# Substitutions in an antibody Fv against an N-acetyltransferase

The target is an N-acetyltransferase from an Anaerolineae bacterium.

Target sequence: MNFDANELEVINNTEAQRFEIHLGDDLAVLEYMNFGSNIAYTHTEVPPAYEGKGVGARLAHAALEYAKEQGLKVNPVCPYVKSYLRRHPEYESIIWGN

Starting Fv, numbered sequentially along each chain: VH: QVQLVQSGAEVKKPGSSVKVSCKASGGSISDYLISWVRQAPGQGLEWMGWILRSYGLANYAQKFQGRVIITADESSNTAYMELNSLKSEDTAVYYCAKSLRLEDPSGDSYYRLVLDIWGQGTMVTVSS VL: DIVLTQTPLSLPVSLGDQASISCRSSQSLPKNISNNRFHWYLQKPGQSPKLLIYKASNRFSGVPDRFSGSGSGTDFTLKISRVEAEDLGVYFCSQDRGLMSLTFGAGTKLELK

Predicted starting complex, target first:
């Protein structure tokens, strides 16, 4: 079975305050909270069957592009997003407290 | 080994304020997600808000927004909850509690409102 | 605005009985999300609440294996296979909405007949 996380749709569920990828009956999520001109990314959860397949990275990319588009500073409370930011220095200017 | 020790009981007049302290030992208060939860006599538990000092974040339950201020002081390793404009229905035991450190299947730590260590509670009585 | 409904509110038992406490959430969620949001606490008389079960089914450190949690979606259950005297008190379920909020059930008092 060929799985390509780059073809997955990332949905911003604003009512639930999370980015989502629907994976059959399961859900991969990146949760957020708005703090004025800042956005905190608080938790990333990927179903175990889909770990190591780029789903988390797909979520993080969508979340950081969203913050860029909205002019928000990012507070990376989530360790996954914090690690992603270390690997992607192109987002340095939007990290909260820079 | 982590402990949370709270300040003693208080009796307050309506319209006044109370500030309850919560001193941590066995770890740094700045690294904990500290919540405040209250329990009115004969009633259940009510979450009031949290602080995550190392990230400069605090969040409050909608019911308490505008009346509660949660802070933490790194030098004293102490969190505080201040409740303003007290009413008789604010009579309760106030608990501080920290969140359990959770790990996802990949081993990354994250925060949830899962309260593993609780202070002993502080009785606040609001009476005229 | 999550509402948690615990049943029963009072559960009289004899020592050695099995006990079962239910918690129903007003919010339906996908199973991998819902299970991560439910937790159980015990408050013994005169004490602070203590964590028993987190993420629906994980026993917290030091909790005896006679305690088990299960459920998904909107319906969650705490079971005690053989009630001991130290198990008496009030059991609270809780559901979080991540870091946005935390809701507790009204409690179930486990008491001797």
């Amino acid at each position: 079975m060929n799985f390509d996380a780059n073809e997955l749709e990332v949905i911003n569920n604003t009512e639930a305050q999370r980015f989502e990828i629907h994976l059959g009956d399961d859900l991969a999520v990146l949760e957020y909270m708005n703090f004025g001109s800042n956005i905190a990314y608080t938790h990333t959860e990927v179903p175990p069957a889909y770990e190591g397949k780029g789903v988390g990275a797909r979520l993080a990319h969508a979340a950081l592009e969203y913050a860029k588009e909205q002019g928000l500073k990012v507070n990376p409370v989530c360790p996954y997003v914090k690690s992603y930011l270390r690997r992607h220095p192109e987002y340095e200017s939007i990290i909260w407290g820079n | 080994q982590v402990q949370l020790v709270q300040s003693g009981a208080e009796v307050k007049k309506p319209g006044s304020s109370v500030k309850v302290s919560c001193k941590a030992s066995g770890g740094s208060i700045s690294d904990y997600l500290i919540s405040w939860v209250r329990q009115a006599p004969g009633q259940g538990l009510e979450w009031m808000g949290w602080i995550l000092r190392s990230y400069g974040l605090a969040n409050y339950a909608q019911k308490f927004q505008g009346r509660v201020i949660i802070t933490a002081d790194e030098s004293s390793n102490t969190a505080y909850m201040e409740l303003n404009s007290l009413k008789s229905e604010d009579t309760a035991v106030y608990y501080c509690a920290k969140s359990l450190r959770l790990e996802d299947p990949s081993g990354d730590s994250y925060y949830r409102l899962v309260l593993d260590i609780w202070g002993q509670g502080t009785m606040v009585t609001v009476s005229s | 605005d999550i509402v948690l409904t615990q049943t029963p509110l009072s559960l009289p038992v004899s020592l050695g009985d099995q006990a079962s406490i239910s918690c129903r959430s007003s919010q339906s969620l996908p199973k991998n999300i819902s299970n991560n949001r439910f937790h159980w606490y015990l408050q013994k008389p005169g004490q602070s609440p203590k964590l028993l079960i987190y993420k629906a089914s994980n026993r917290f450190s030091g909790v005896p294996d006679r305690f088990s949690g299960s459920g998904s979606g909107t319906d969650f259950t705490l079971k005690i296979s053989r009630v001991e005297a130290e198990d008496l008190g009030v059991y609270f379920c809780s559901q979080d909405r991540g870091l946005m909020s935390l809701t507790f059930g009204a409690g179930t008092k486990l008491e001797l007949k």

All structures and binding effects described here are computed predictions, and none has been tested experimentally.

(1) Predicted affinity following light-chain L99G turns out far lower. In the starting design, which is the initial baseline, this CDR-L3 leucine packs against target T42. Glycine removes the side chain, and the variant has no reliable binding pose, suggesting that this packing helps seat the antibody.

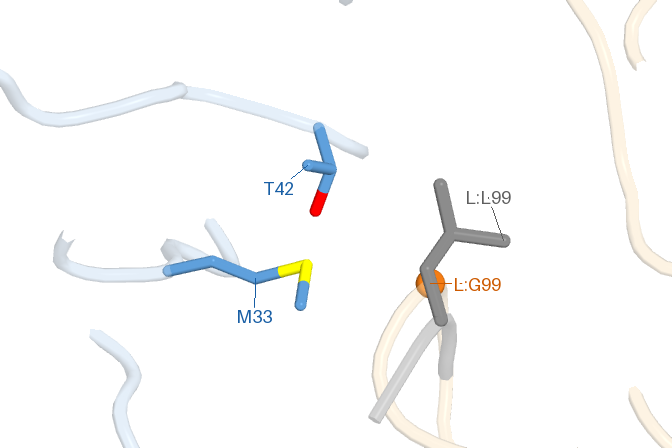
Light-chain L99G near target M33 and T42, with the old side chain in gray, the new residue in orange and target residues in blue. These views use one predicted model apiece and draw its polar contacts as dashes; the discussion ignores those that don't recur across predictions.

(2) Light-chain L99I amounts to a large loss for predicted binding. Isoleucine keeps the size and hydrophobicity of leucine but branches closer to the backbone, and the complex cannot be modeled with confidence. The site at target T42 therefore appears sensitive to side-chain shape.

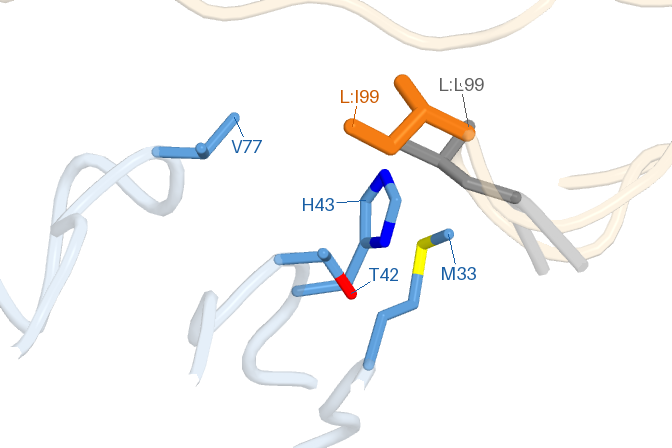
Light-chain L99I with target M33, T42, H43 and V77.

(3) With heavy-chain Y55K+A58G+R112M and light-chain L29F, the modeled complex seems far more loosely bound. In the baseline, heavy-chain Y55 (CDR-H2) packs against target V77 and hydrogen-bonds to target K82 and, through its backbone, N75. Heavy-chain R112 (CDR-H3) forms a salt bridge with target E31 and rests on H43. The other two residues make only marginal contact. No dependable pose remains, plausibly because of the changes at Y55 and R112, although neither is tested alone.

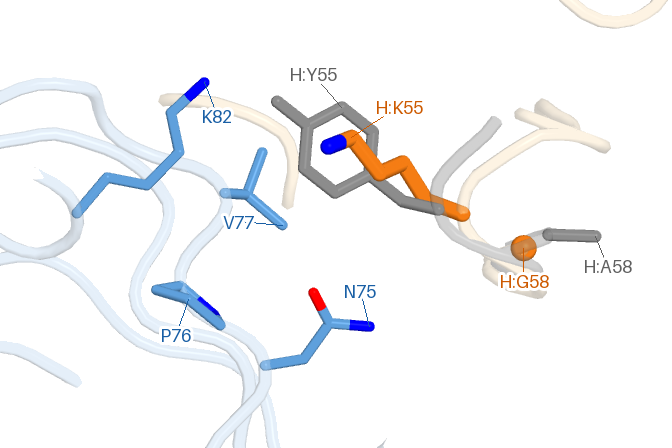
Heavy-chain Y55K+A58G with target N75, P76, V77 and K82.

(4) Introducing heavy-chain L57V+D104A+Y110I and light-chain N36P into the binder sharply lowers its predicted affinity. Beforehand, heavy-chain L57 (CDR-H2) and Y110 (CDR-H3) lie against target F35 and H43, respectively, and light-chain N36 (CDR-L1) hydrogen-bonds to target E45. Heavy-chain D104 has no consistent partner. Valine has a shorter reach than leucine and proline cannot donate a hydrogen bond, but the variant's placement is too uncertain to establish a cause.

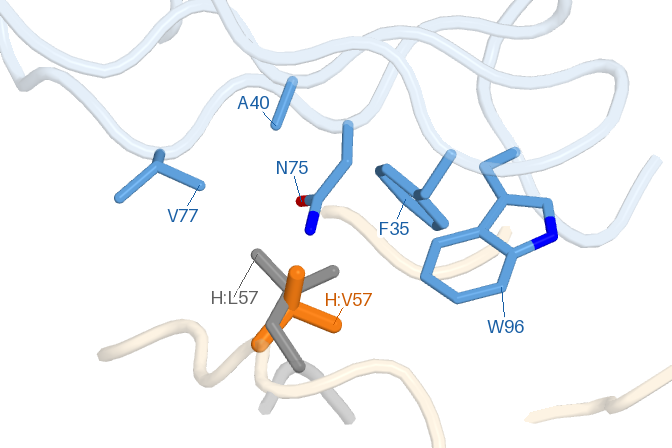
Heavy-chain L57V with target F35, A40, N75, V77 and W96.

(5) Introducing heavy-chain Y110L+Y111S and light-chain N36E+G98M is predicted to lower binding greatly. The heavy chain gives up the rings that meet target H43 and V77. The light chain gains a negative charge near target E45, and added bulk where G98 (CDR-L3) grazes target E31. Lost packing, repulsion or crowding could each explain why no clear binding mode emerges.

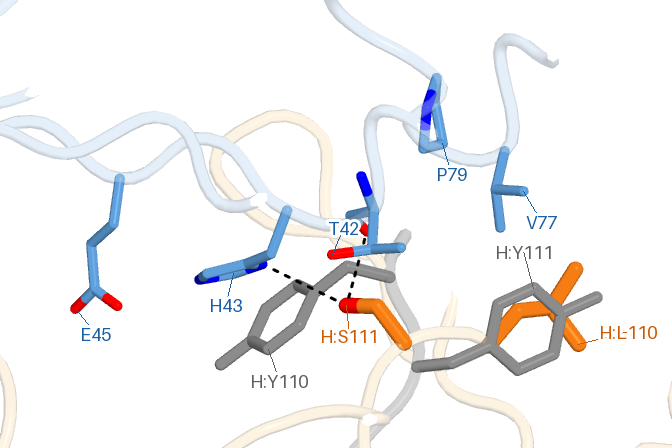
Heavy-chain Y110L+Y111S with target T42, H43, E45, V77 and P79.

(6) With heavy-chain D104T, the binder is expected to bind more tightly. The CDR-H3 aspartate has no stable target contact, whereas threonine brushes target P79. So light a contact hardly explains the gain, which may instead reflect a change within the loop. This variant becomes the baseline.

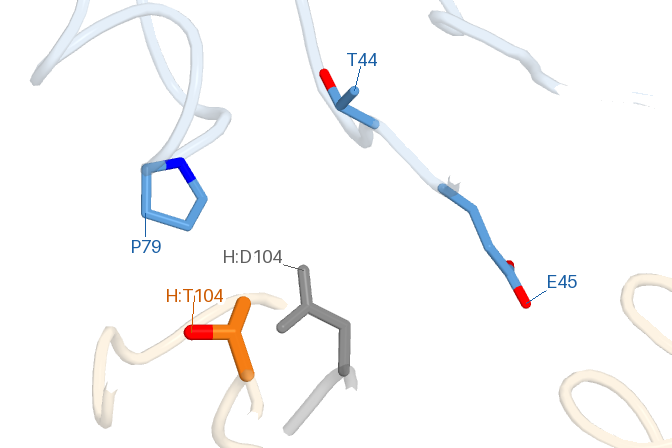
Heavy-chain D104T with target T44, E45 and P79.

(7) Predicted affinity following heavy-chain T104V+Y110V turns out essentially unchanged. Heavy-chain V104 packs against target P79, while position 110 goes from packing against target H43 and P79 to skimming P79. Elsewhere, heavy-chain L57 gains contact with target N75, heavy-chain D108 forms a salt bridge with target R86, and light-chain R37 no longer sits near the like-charged target R18. Heavy-chain Y111 loses its packing against target V77, and heavy-chain R112 its salt bridge to target E31. These changes seem to cancel, and the baseline is retained.

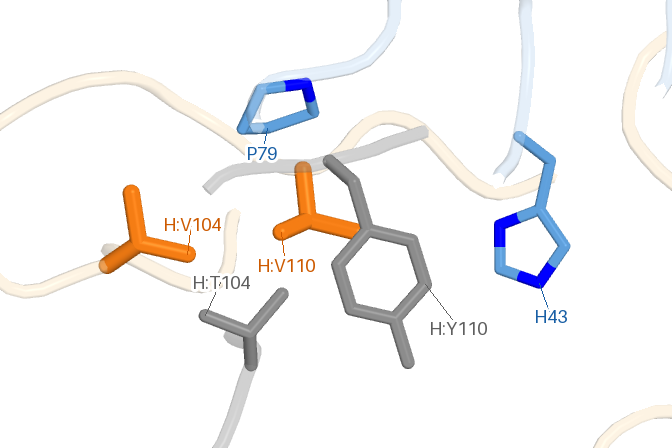
Heavy-chain T104V+Y110V with target H43 and P79.

(8) Heavy-chain L52V with light-chain N32K represents a major loss for computed binding. Heavy-chain L52 (CDR-H2) only grazes target V77, whereas light-chain N32 (CDR-L1) hydrogen-bonds to the backbone of target L27. A long lysine may be unable to reproduce that short-range bond, but the variant cannot be placed reliably and either substitution could be responsible.

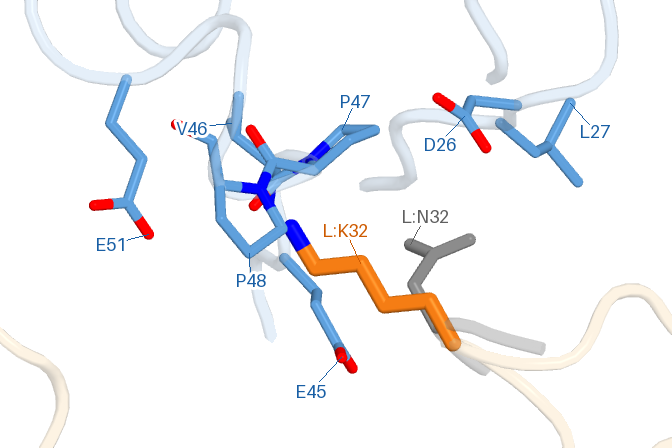
Light-chain N32K, overlaid on the baseline pose, with target D26, L27, E45 and P47.

(9) With heavy-chain L57P and light-chain L99Q, the predicted complex seems much more loosely bound. The two leucines pack against target F35 and T42, respectively, and without them no convincing pose is found. Proline constrains the backbone and glutamine replaces a hydrocarbon tip with a polar amide, so both contacts probably suffer.

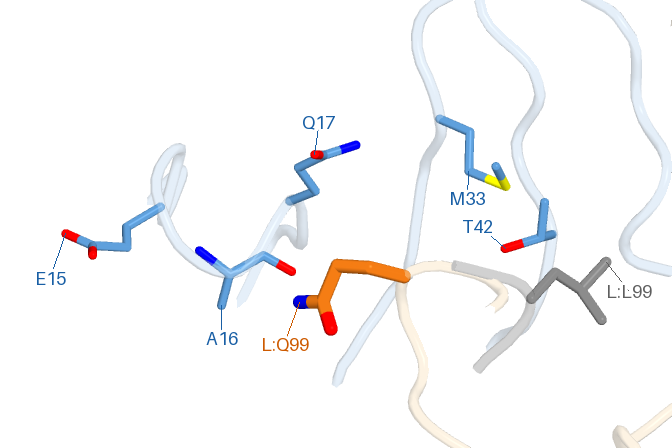
Light-chain L99Q, overlaid on the baseline pose, with target E15, A16, Q17, M33 and T42.

(10) Introducing heavy-chain Y55N and light-chain L99H into the binder greatly lowers its modeled affinity. Asparagine lacks the ring that lies against target V77, and histidine puts a flat, polar group where leucine meets target T42. The binding geometry becomes uncertain, consistent with disrupted packing at one or both sites.

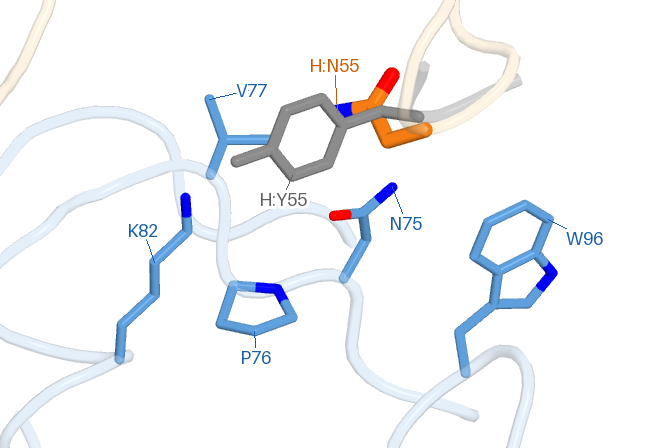
Heavy-chain Y55N with target N75, P76, V77, K82 and W96.

(11) Introducing heavy-chain L57D+N59D and light-chain N36R+G98S is predicted to weaken binding severely. Heavy-chain L57 and N59 cover target F35 and M33, a hydrophobic patch where burying carboxylates should be costly. Light-chain R36 could in principle pair with target E45, while light-chain S98 adds bulk near target E31. No trustworthy pose results, and the four effects cannot be separated.

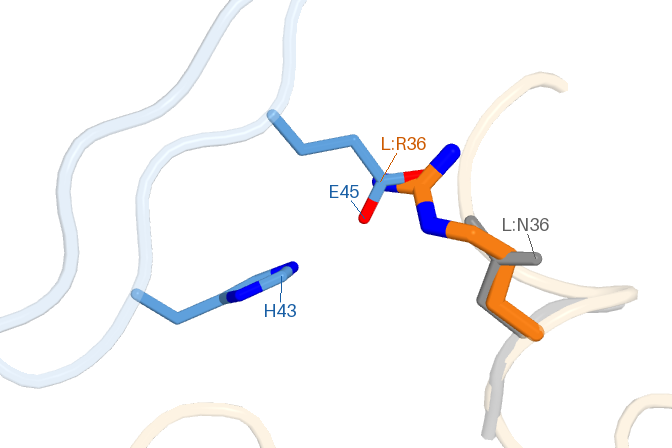
Light-chain N36R, overlaid on the baseline pose, with target H43 and E45.

(12) With heavy-chain L57P+A58N+S109R and light-chain L99P, the binder is expected to bind far less tightly. Prolines replace the leucines that meet target F35 and T42 and may distort both loops. Heavy-chain A58 and S109 only skim target F35 and P79, so the prolines are the likelier, though unproven, reason that no well-defined complex is predicted.

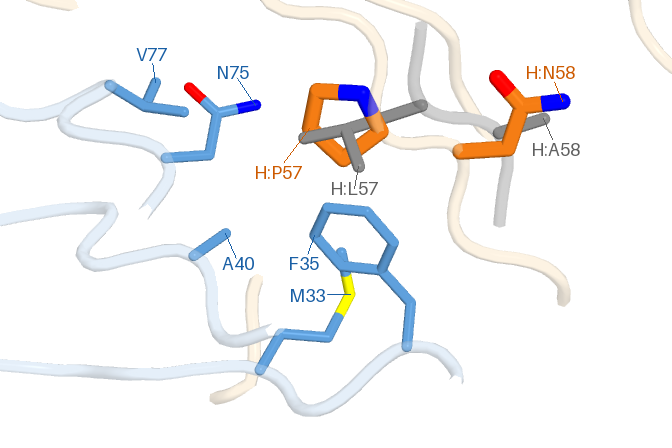
Heavy-chain L57P+A58N with target M33, F35, A40, N75 and V77.

(13) Computed affinity following heavy-chain Y55F+Y110P and light-chain R37Y+M100A turns out about the same. Heavy-chain F55 loses the hydrogen bond to target K82 but keeps its backbone bond to target N75 and packs against N75 and V77, suggesting that the ring matters more than the hydroxyl. Light-chain Y37 trades the salt bridge with target E31 for a hydrogen bond and removes the like charge near target R18.

Heavy-chain P110 retains only glancing contact with target H43 and P79, as does light-chain A100 with target M33. Light-chain N32 gains packing against target D26, while light-chain I33 loses it against target V29. Gains may offset losses, and the substitutions are not carried forward.

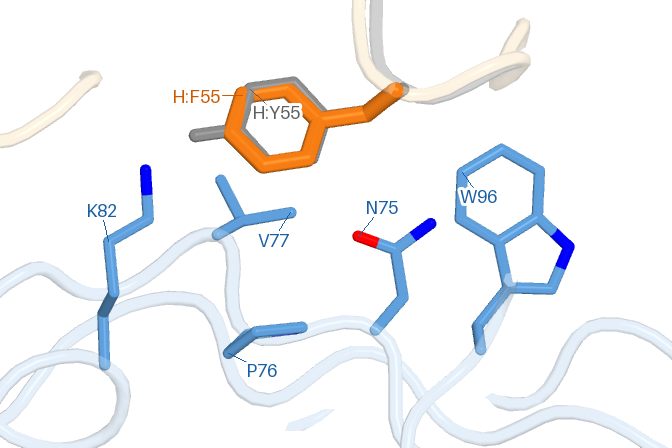
Heavy-chain Y55F with target N75, P76, V77, K82 and W96.

(14) Heavy-chain L57I with light-chain G98R is a large loss for predicted binding. Isoleucine reshapes the side chain facing target F35. Arginine might seem to complement target E31, but that glutamate already pairs with heavy-chain R112 and light-chain R37, and the glycine site may offer little room. Without a credible pose, both explanations remain tentative.

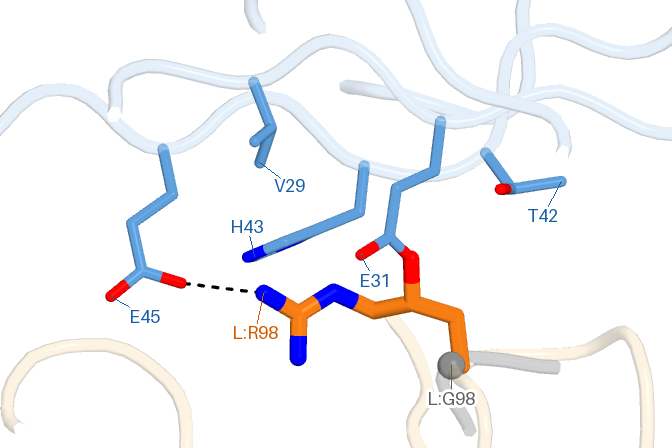
Light-chain G98R with target V29, E31, T42, H43 and E45.

(15) With heavy-chain S54A+S109K, the modeled complex seems more tightly bound. Position 54 (CDR-H2) has no persistent target contact before or after, and position 109 (CDR-H3) only brushes target P79 as either serine or lysine. The contacts do not explain the gain. Both substitutions enter the baseline.

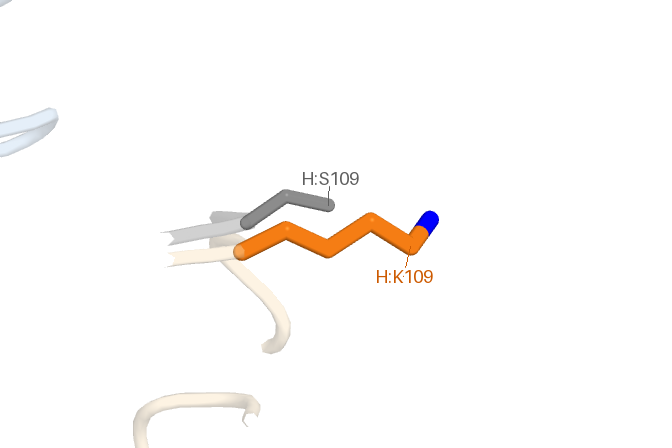
Heavy-chain S109K, with no target residue near enough to be drawn.

(16) Introducing heavy-chain A58S+Y111T into the binder sharply lowers its predicted affinity. Heavy-chain position 58 still grazes target F35, but heavy-chain T111 loses the tyrosine's packing against target V77. Heavy-chain R112 exchanges its salt bridge with target E31 for a hydrogen bond to target H43, light-chain R97 loses its bond to the backbone of target E15, and heavy-chain L57 gains contact with target N75. Removal of the ring is a plausible cause. However, variant 7 loses the same V77 and E31 contacts at no net cost, so those losses are an incomplete explanation.

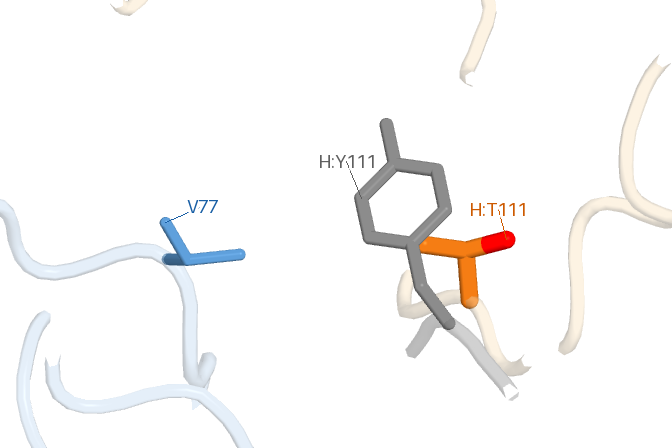
Heavy-chain Y111T with target V77.

(17) Introducing heavy-chain T104D+L113I and light-chain N36K+M100Q is predicted to raise binding. Light-chain K36 replaces a hydrogen bond to target E45 with a salt bridge and packing. Light-chain Q100 gives up packing against target M33, keeps it against target Q17, and adds hydrogen bonds to Q17 and the backbone of target A16. Light-chain N32 gains contact with target D26, while light-chain R97 loses its bond to target E15. The restored heavy-chain D104 only skims target P79, and heavy-chain position 113 still has no regular partner. The new light-chain polar contacts are thus the likeliest source of the gain, although no substitution is isolated. All four are retained.

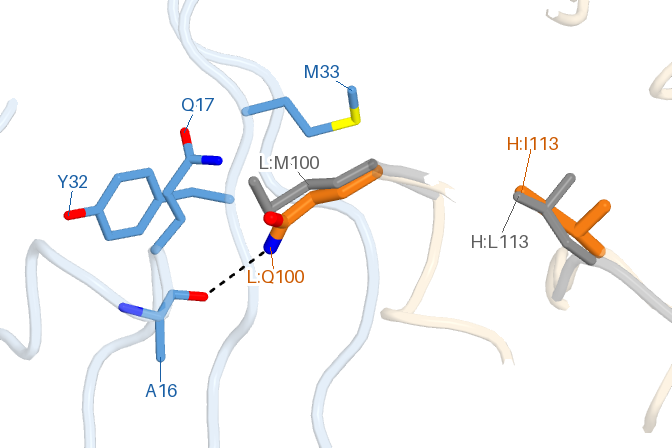
Light-chain M100Q and heavy-chain L113I with target A16, Q17, Y32 and M33.

Variant 17 is the best design overall, with a confidently modeled interface and far better predicted binding than the start. It carries heavy-chain S54A+S109K+L113I and light-chain N36K+M100Q, with heavy-chain position 104 back to aspartate.

Final sequence: VH: QVQLVQSGAEVKKPGSSVKVSCKASGGSISDYLISWVRQAPGQGLEWMGWILRAYGLANYAQKFQGRVIITADESSNTAYMELNSLKSEDTAVYYCAKSLRLEDPSGDKYYRIVLDIWGQGTMVTVSS VL: DIVLTQTPLSLPVSLGDQASISCRSSQSLPKNISNKRFHWYLQKPGQSPKLLIYKASNRFSGVPDRFSGSGSGTDFTLKISRVEAEDLGVYFCSQDRGLQSLTFGAGTKLELK

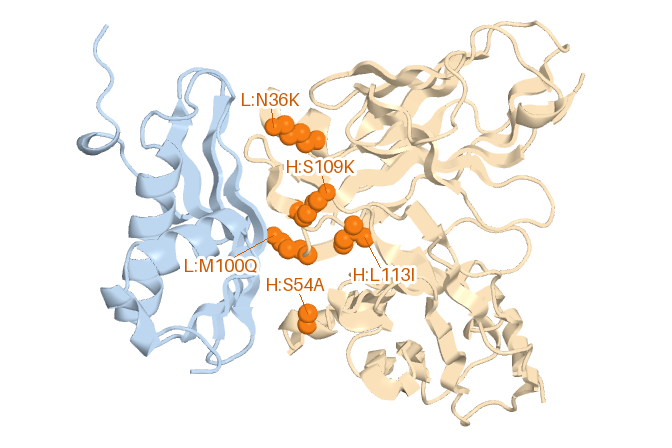
The final complex, with the target in pale blue, the binder in pale orange and side chains that differ from the start as orange spheres.

Against this target, the predictions favor closely fitted packing supported by complementary polar contacts. The clearest preference is for leucine at light-chain 99 against target T42, where even isoleucine is poorly tolerated. Combined substitutions also support leucine at heavy-chain 57 against target F35, and aromatic rings at heavy-chain 55 and 111 against target V77. Heavy-chain W50 and N59 cover target M33 in the best design.

Among polar contacts, the favored arrangement places lysine at light-chain 36 opposite target E45, glutamine at light-chain 100 beside target A16 and Q17, and asparagine at light-chain 32 against the backbone of target L27. Heavy-chain R112 and light-chain R37 pair with target E31, although tyrosine is accepted at the latter position in one combination. Heavy-chain 104 and 110 also tolerate several side chains.

The predictions disfavor replacing either interface leucine or removing the rings at target V77. More tentatively, they argue against acidic residues facing target M33, F35 or E45, and against any side chain at light-chain G98.